# Minibinder variants against 3-hydroxyanthranilate 3,4-dioxygenase 2

The target was 3-hydroxyanthranilate 3,4-dioxygenase 2. Its binding site consisted mainly of strands bearing aromatic and aliphatic side chains, bordered by polar loops and a helix.

Target sequence: MATLNPLSWVTWLAENEDKLRPPVNNYCLYQGNDFILMAVGGPNERNDYHVNETEVRLQWHQPSETNEQEWFYQVQGDMLLRVIENDTFRDIPIKEGEMFLLPGNTPHNPVRYKDTIGLVMERQRPAESRDRLRWYCTKGNHCSPTIIREEVFHCADLGSQLKPIIERWQQDEESRRCGECGCIADPK

Starting 68-residue minibinder: MTRREALIGLRSFLMDFLERMMRDPEINPANKNRLQAMHDALRRAKRGTDEVPDSVQHEAVAAILEIQ

Predicted complex (target, then binder):
Amino acid sequence: MATLNPLSWVTWLAENEDKLRPPVNNYCLYQGNDFILMAVGGPNERNDYHVNETEVRLQWHQPSETNEQEWFYQVQGDMLLRVIENDTFRDIPIKEGEMFLLPGNTPHNPVRYKDTIGLVMERQRPAESRDRLRWYCTKGNHCSPTIIREEVFHCADLGSQLKPIIERWQQDEESRRCGECGCIADPK
Amino acid sequence: MTRREALIGLRSFLMDFLERMMRDPEINPANKNRLQAMHDALRRAKRGTDEVPDSVQHEAVAAILEIQ
């Protein structure tokens, strides 16, 4: 039984493989009124968690969990999706050929490896939506995931805003010190 | 969340995407029949079993990758 082989994807990949390696790492395959589809490569060697906005801003407006879902699929190679679930670190391997729908309001760190290719799909969010990058302490003996640092930003310009923030975390050892236990987190 | 609840959510997400793609005027009209077929297959899987068959998953991904 022959496997299905998408012809335009194979041609696209052969011509655009460099867009899926550092420093670019990703490419928007589709952006419509309601959905965004990205191709994402590796490695990304980062330890930040991303949080899409699901916080209640006002008592008369409830956040929509469907707007914050992320769909993951691995075209080539595996990835590891690290999440905070029920106040606990959890690792979710996503193997080549597998898909996973991440629920809204779930802090997550997609760990991507060299020569891997994935797809990420999500719904468009309102322009006023906020995202957060978080770093957690993994060296101290904490009862629950403990935040070392968090940065808030608007989701409209992730590419240009994230790199300086991540680089400061990596370069500044004191910024990585846990306020509760004093341990210094790894840069990546 | 149970495995069953996760699979229902995944199927609903993919069906919602396909519905939106079929209505998008920017999408190549030749692909709309394929998108409809994938939507129908996902709907049938919802009625019959808890799981989306591998063949339907592969076809859904293929359809997603061909939207240009």

None of these binders was made or tested; all structures and binding effects were computed. Each variant was built on the best design so far, called the template, and its changes were kept only if predicted binding improved.

## 1. Asp16Tyr + Glu66Asn

Binder Asp16, in helix 1, lay against target Phe35 and formed a salt bridge with Arg123. Glu66, in binder helix 3, grazed target Pro6 and Ser8. In the prediction, this pair seemed to hurt binding badly. No reliable complex emerged, though loss of the salt bridge was a plausible cause.

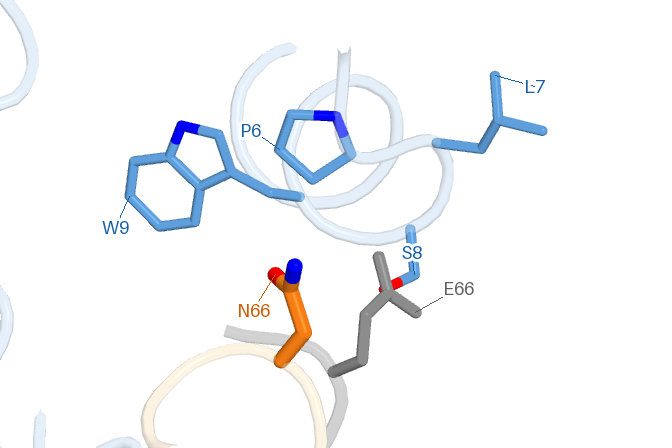
Glu66Asn overlaid on the template pose near target Pro6 and Ser8, with the old side chain gray, the new one orange and target residues blue. In every panel, a dashed line is a polar contact in that particular model; some don't hold up in repeat predictions, and the text doesn't count them.

## 2. Phe13Gln + Asp24Phe

Binder Phe13, in helix 1, nestled among target Phe35, Gln69, Trp71, Leu101, Met121 and Arg123, while the binder's loop residue Asp24 hydrogen-bonded to target Tyr30. As modelled, the changes probably impaired binding severely. The binder could not be placed with confidence. Glutamine likely suited the largely hydrophobic pocket poorly, and phenylalanine could not supply the hydrogen bond.

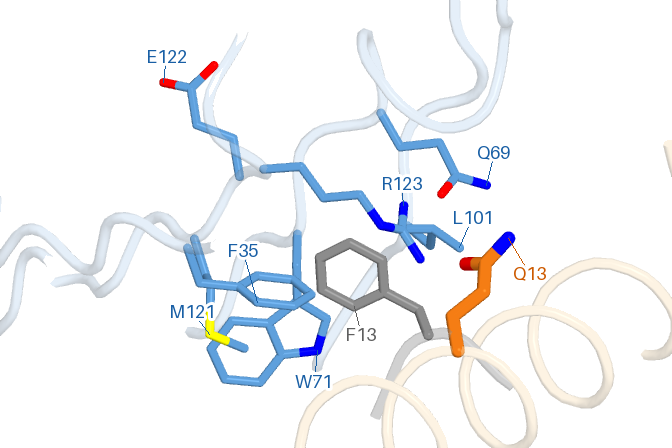
Phe13Gln overlaid on the template pose among target Phe35, Trp71 and Met121.

## 3. Leu10Ile + Arg20Asp

In binder helix 1, Leu10 touched target Met99 and Leu101, and Arg20 touched target Phe35 and paired with Asp34. This form was predicted to perform far better than the template, and replaced it.

Ile10 retained only the Met99 contact. Asp20 hydrogen-bonded to the target backbone at Asn33, Asp34 and Phe35, while binder Arg23 took over the salt bridge. These bonds may have outweighed repulsion between the neighboring aspartates, although neither change was tried alone. Elsewhere, binder Leu14 and Phe17 gained packing, while Ile27, Ile64 and Ile67 lost some.

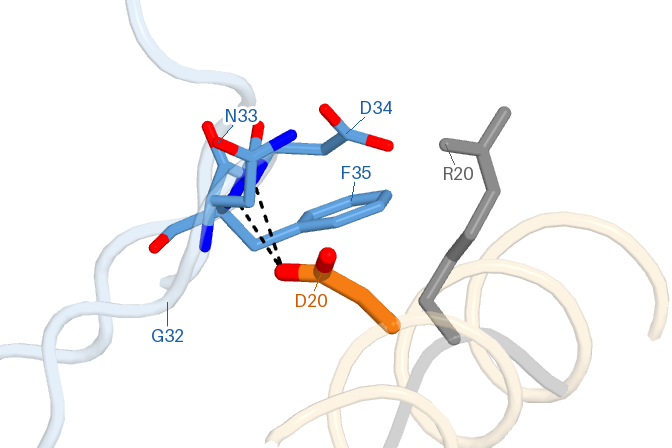
Arg20Asp beside target Gly32, Asn33, Asp34 and Phe35.

## 4. Phe13Leu + Ile27Ala + Leu65Gly

Binder Phe13 filled its pocket, loop residue Ile27 brushed target Tyr30, and Leu65 in helix 3 rested on target Trp9 and Leu119. As a result of the changes, computed affinity decreased sharply. No dependable pose was found. All three side chains shrank, probably removing hydrophobic packing, and glycine may have loosened the helix.

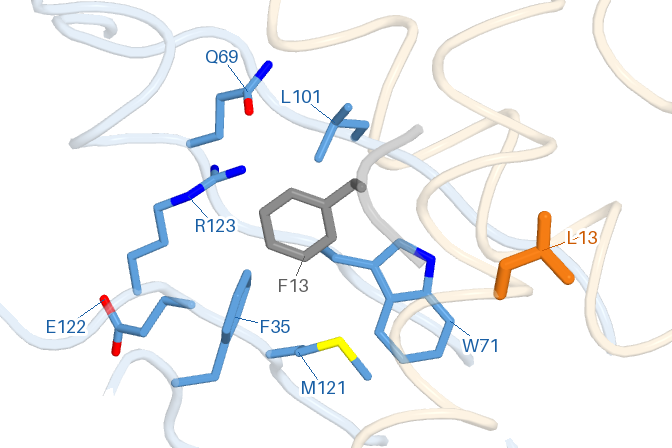
Phe13Leu overlaid on the template pose among target Phe35, Trp71 and Leu101.

## 5. Ile8Arg + Ile67Thr

Neither Ile8 in binder helix 1 nor Ile67 in helix 3 touched the target consistently. With these changes, predicted affinity fell steeply. The pose was uncertain, and the contacts offered no explanation. The isoleucines may have supported the binder's own fold.

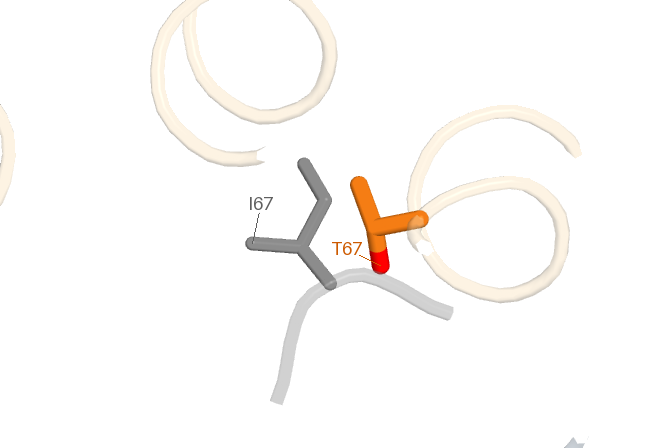
Ile67Thr overlaid on the template pose, with no target residue close enough to draw.

## 6. Phe17Met + Met21Ile + His58Leu

In binder helix 1, Phe17 contacted target Tyr30, Phe35, Leu37 and Met121, and Met21 also met Tyr30. His58, in helix 3, touched target Met99 and hydrogen-bonded to Tyr73 and the Gly97 backbone. For modelled binding, the combination was highly detrimental. It gave no trustworthy complex, perhaps because aromatic packing and hydrogen bonds were removed together.

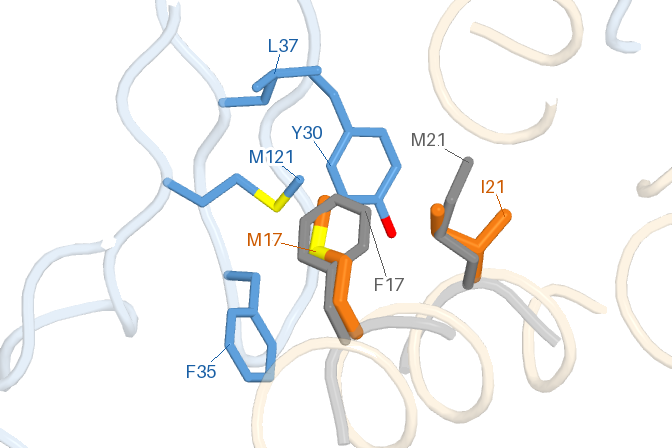
Phe17Met + Met21Ile near target Tyr30, Phe35, Leu37 and Met121.

## 7. Ile10Leu + Ile64Val

Binder Ile10 lay on target Met99, and Ile64 in helix 3 skimmed target Leu37 and Met121. The pair seemed to hurt predicted binding greatly. Leu10 kept its Met99 contact and Val64 settled on Leu37, but binder Leu14, Phe17 and Asp20 lost contacts with target Met121, Leu37 and Asn33, respectively. These conservative changes may have shifted how helix 1 sat.

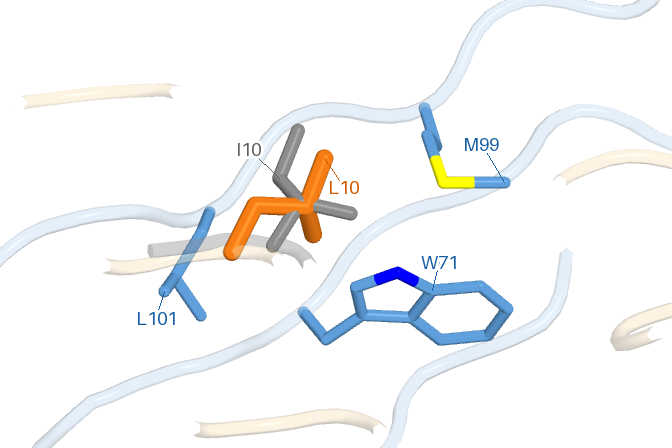
Ile10Leu near target Trp71, Met99 and Leu101.

## 8. Leu14Phe + Leu65Phe

Leu14, in binder helix 1, touched target Trp71 and Met121, and Leu65 touched target Trp9 and Leu119. By the prediction, the changes probably impaired binding severely. Both rings kept those partners, and Phe65 added target Val75. However, binder Asp20 and His58 lost backbone bonds to target Asn33 and Gly97, suggesting that the extra bulk disturbed the fit.

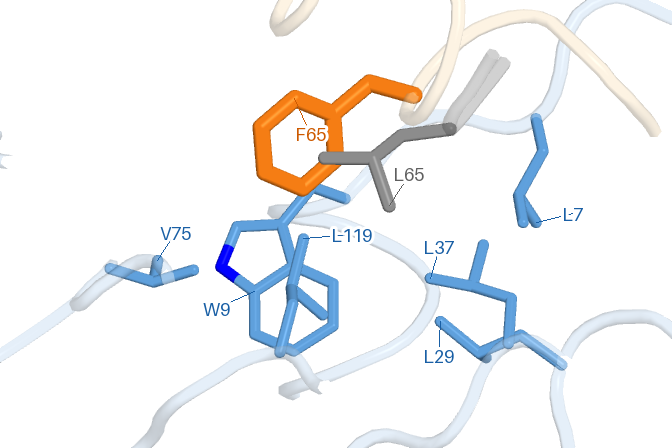
Leu65Phe near target Trp9, Val75 and Leu119.

## 9. Phe17Asp + Leu65Pro

Binder Phe17 and Leu65 covered hydrophobic patches around target Phe35 and Trp9, respectively. This form was computed to perform far worse than the template. Its placement was unresolved. Burying a charge was probably costly, and proline may have distorted helix 3.

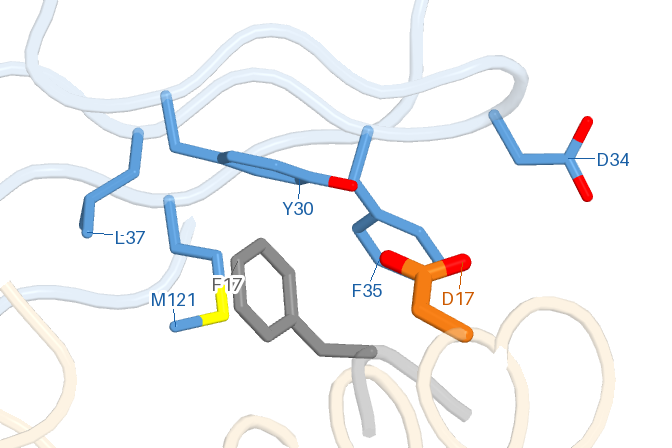
Phe17Asp overlaid on the template pose near target Tyr30, Phe35 and Leu37.

## 10. Phe17Asn + Asp20Gly + Ile64Met

Binder Phe17 lay against target Phe35 and its neighbors, Asp20 bonded to the target backbone, and Ile64 only just reached target Leu37. Following these changes, expected affinity decreased greatly. No convincing pose remained, plausibly because both the aromatic ring and the hydrogen-bonding carboxylate were gone.

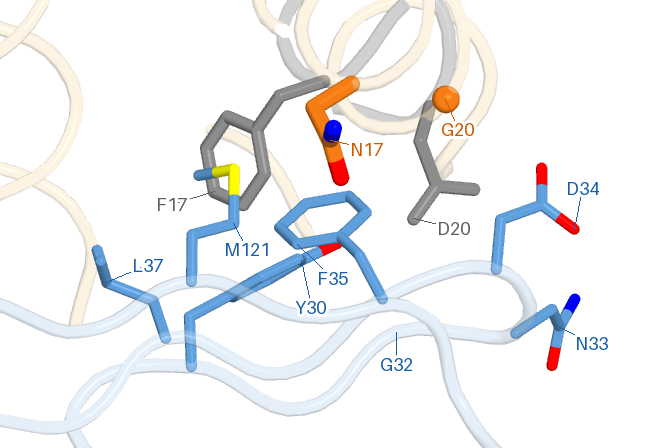
Phe17Asn + Asp20Gly near target Tyr30, Asn33, Asp34 and Phe35.

## 11. Arg11Ala + Gln68Val

Arg11, in binder helix 1, had no stable target partner, and the terminal Gln68 touched target Leu29. With this pair, predicted affinity rose, and the variant became the template. Ala11 likewise made no steady contact, while Val68 rested on target Tyr30. Valine may have suited the aromatic surface, and alanine the helix, but their effects were not separated.

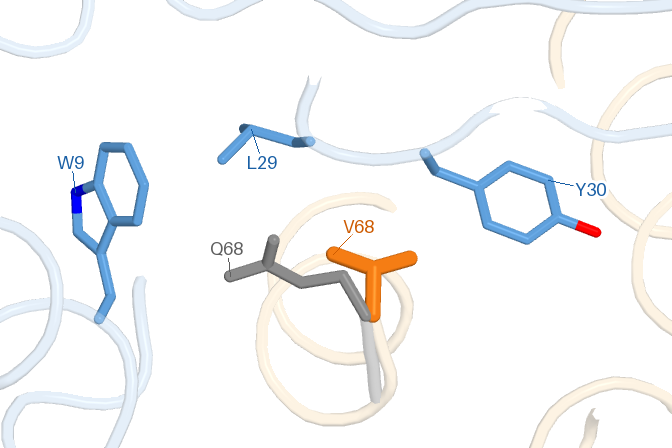
Gln68Val near target Trp9, Leu29 and Tyr30.

## 12. Phe13Ser + Glu66Gln

Binder Phe13 occupied the pocket beside target Trp71, and Glu66 lightly touched target Ser8. These changes appeared to hurt modelled binding badly. No reliable pose resulted; the small, polar serine probably left the pocket unfilled.

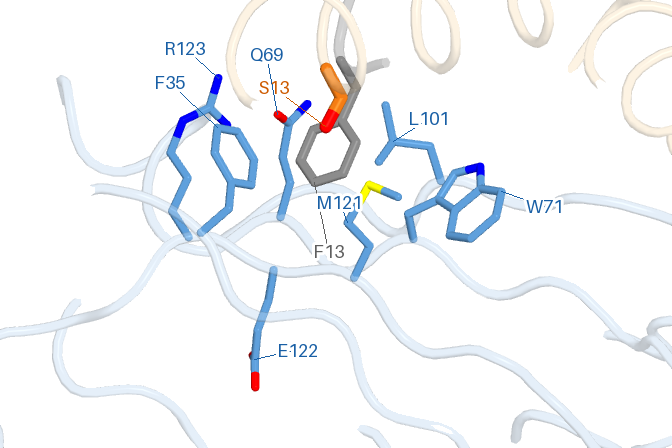
Phe13Ser overlaid on the template pose among target Phe35, Trp71 and Met121.

## 13. Ile10Phe + His58Ile

Binder Ile10 and His58 both touched target Met99, and the histidine also met target Tyr73 and bonded to the Gly97 backbone. As computed, the pair probably weakened binding greatly. Phe10 added contacts with target Trp71, Phe100 and Leu101, but Ile58 kept only Met99, and binder Leu14 lost Trp71. The missing hydrogen bond, crowding by the new ring, or both could have been responsible.

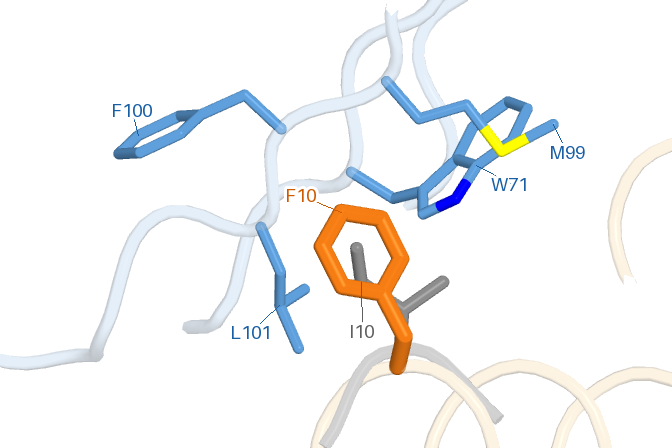
Ile10Phe near target Trp71, Met99, Phe100 and Leu101.

## 14. Asp24Glu + Ala62Tyr

Binder Asp24 hydrogen-bonded to target Tyr30, while Ala62 in helix 3 had no lasting contact. This form was predicted to perform about on a par with the template, and was not kept. Glu24 preserved the bond, Tyr62 bonded to target Tyr73, and binder Asp20 and Met21 gained bonds to Tyr30. The added bonds may merely have replaced bonds to water.

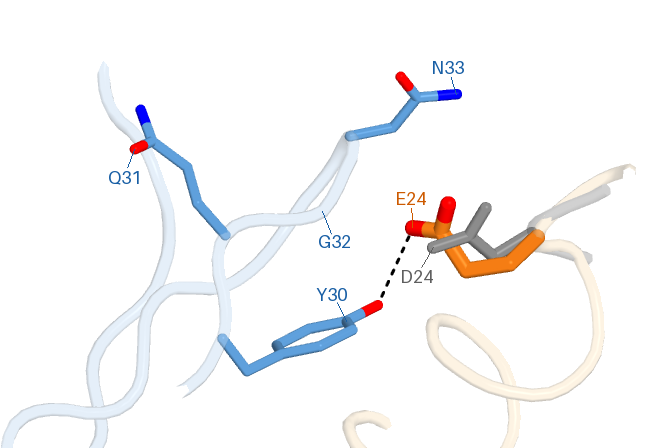
Asp24Glu near target Tyr30, Gln31, Gly32 and Asn33.

## 15. Phe13Ile + Leu14Ala

Binder Phe13 and Leu14 both pressed against target Trp71 and Met121. As a result of the changes, modelled affinity decreased sharply. The complex was poorly defined, and the smaller side chains probably left the center of the site underpacked.

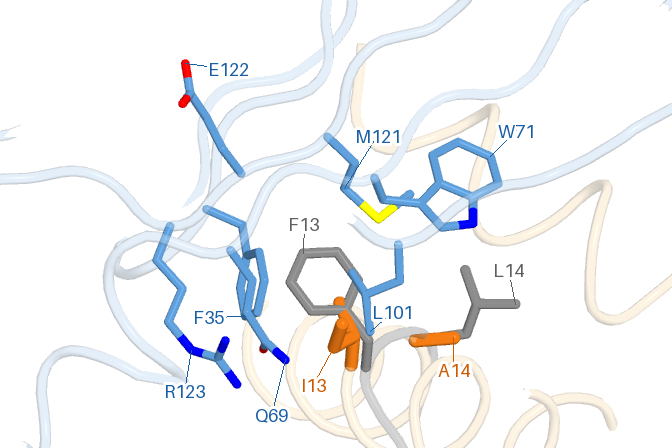
Phe13Ile + Leu14Ala overlaid on the template pose near target Phe35, Trp71 and Met121.

## 16. Ile10Leu + Thr49Ser

Binder Ile10 touched target Met99, and loop residue Thr49 had no regular partner. With these changes, predicted affinity stayed about where it was, so the template stood. Leu10 reached target Met99, Phe100 and Leu101. Its apparent tolerance hinted that the accompanying changes mattered more in variants 3 and 7, although the templates differed.

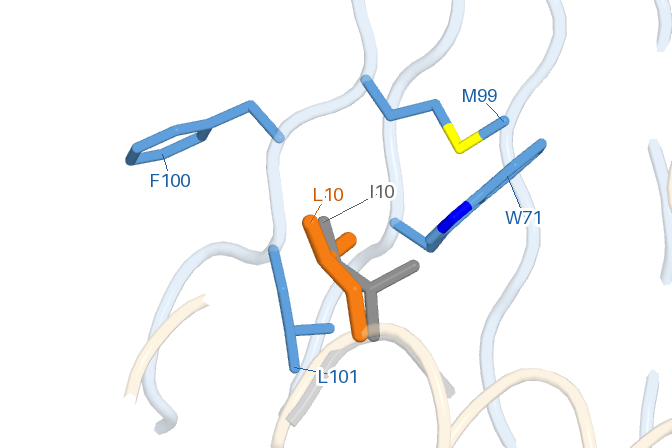
Ile10Leu beside target Met99, Phe100 and Leu101.

## 17. Leu14Phe + Ile27Val + Ala62Glu

Binder Leu14 contacted target Trp71 and Met121, Ile27 grazed target Tyr30, and Ala62 lacked a steady partner. For predicted binding, this set was detrimental. Phe14 kept the same partners, Val27 leaned on Tyr30, and Glu62 gained none. The contacts did not explain the decline, though bulk at position 14 was again a possible cause.

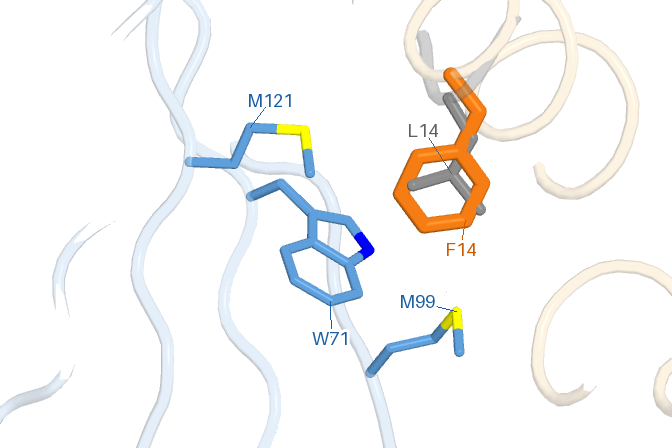
Leu14Phe near target Trp71, Met99 and Met121.

## 18. Asp24Asn + Ser55Arg + Gln57Asn

Binder Asp24 hydrogen-bonded to target Tyr30. In binder helix 3, Ser55 made no consistent contact and Gln57 touched target Met99. The changes seemed to help predicted binding and were kept.

All three positions retained their roles. Binder Asp20 gained bonds to target Tyr30 but lost its bond to the Phe35 backbone, and binder Ile27 settled on Tyr30. Removing a negative charge near Asp20 may have favored this arrangement, but no change was isolated.

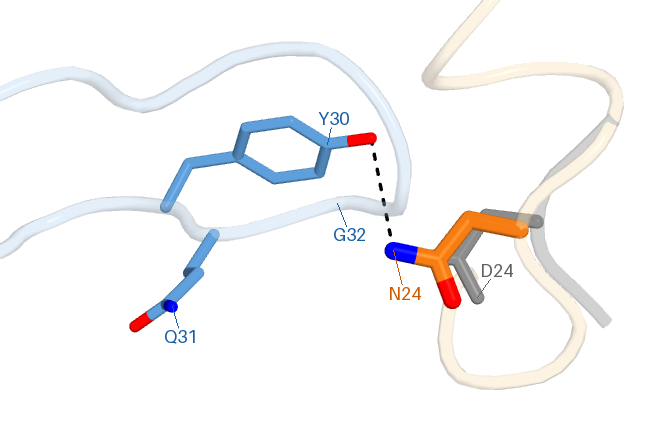
Asp24Asn near target Tyr30, Gln31 and Gly32.

## Final design and target preferences

Variant 18 was the best design, with predicted binding far better than the start. It carried Leu10Ile + Arg11Ala + Arg20Asp + Asp24Asn + Ser55Arg + Gln57Asn + Gln68Val.

Final sequence: MTRREALIGIASFLMDFLEDMMRNPEINPANKNRLQAMHDALRRAKRGTDEVPDRVNHEAVAAILEIV

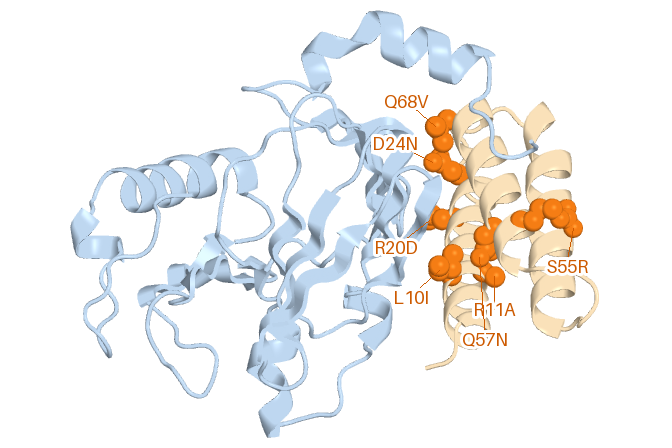
The final complex, with the target pale blue, the binder pale orange and side chains that differ from the start as orange spheres.

Because changes always came in groups, preferences at single positions remained inferences. The predictions favored a hydrophobic binder face with aromatic Phe13 and Phe17, leucines at 14 and 65, and isoleucine or leucine at 10. Around it they favored polar partners: Asp16 for target Arg123, Asp20 for the target's loop backbone, Arg23 for target Asp34, Asn24 for target Tyr30, and His58 for the target's Gly97 backbone.

The predictions disfavored variants that made the central side chains smaller or polar, enlarged the leucines, put glycine or proline in helices, or replaced binder Ile8 and Ile67 with polar residues. Extra contacts brought no predicted benefit where bulkier side chains came with the loss of existing packing and hydrogen bonds.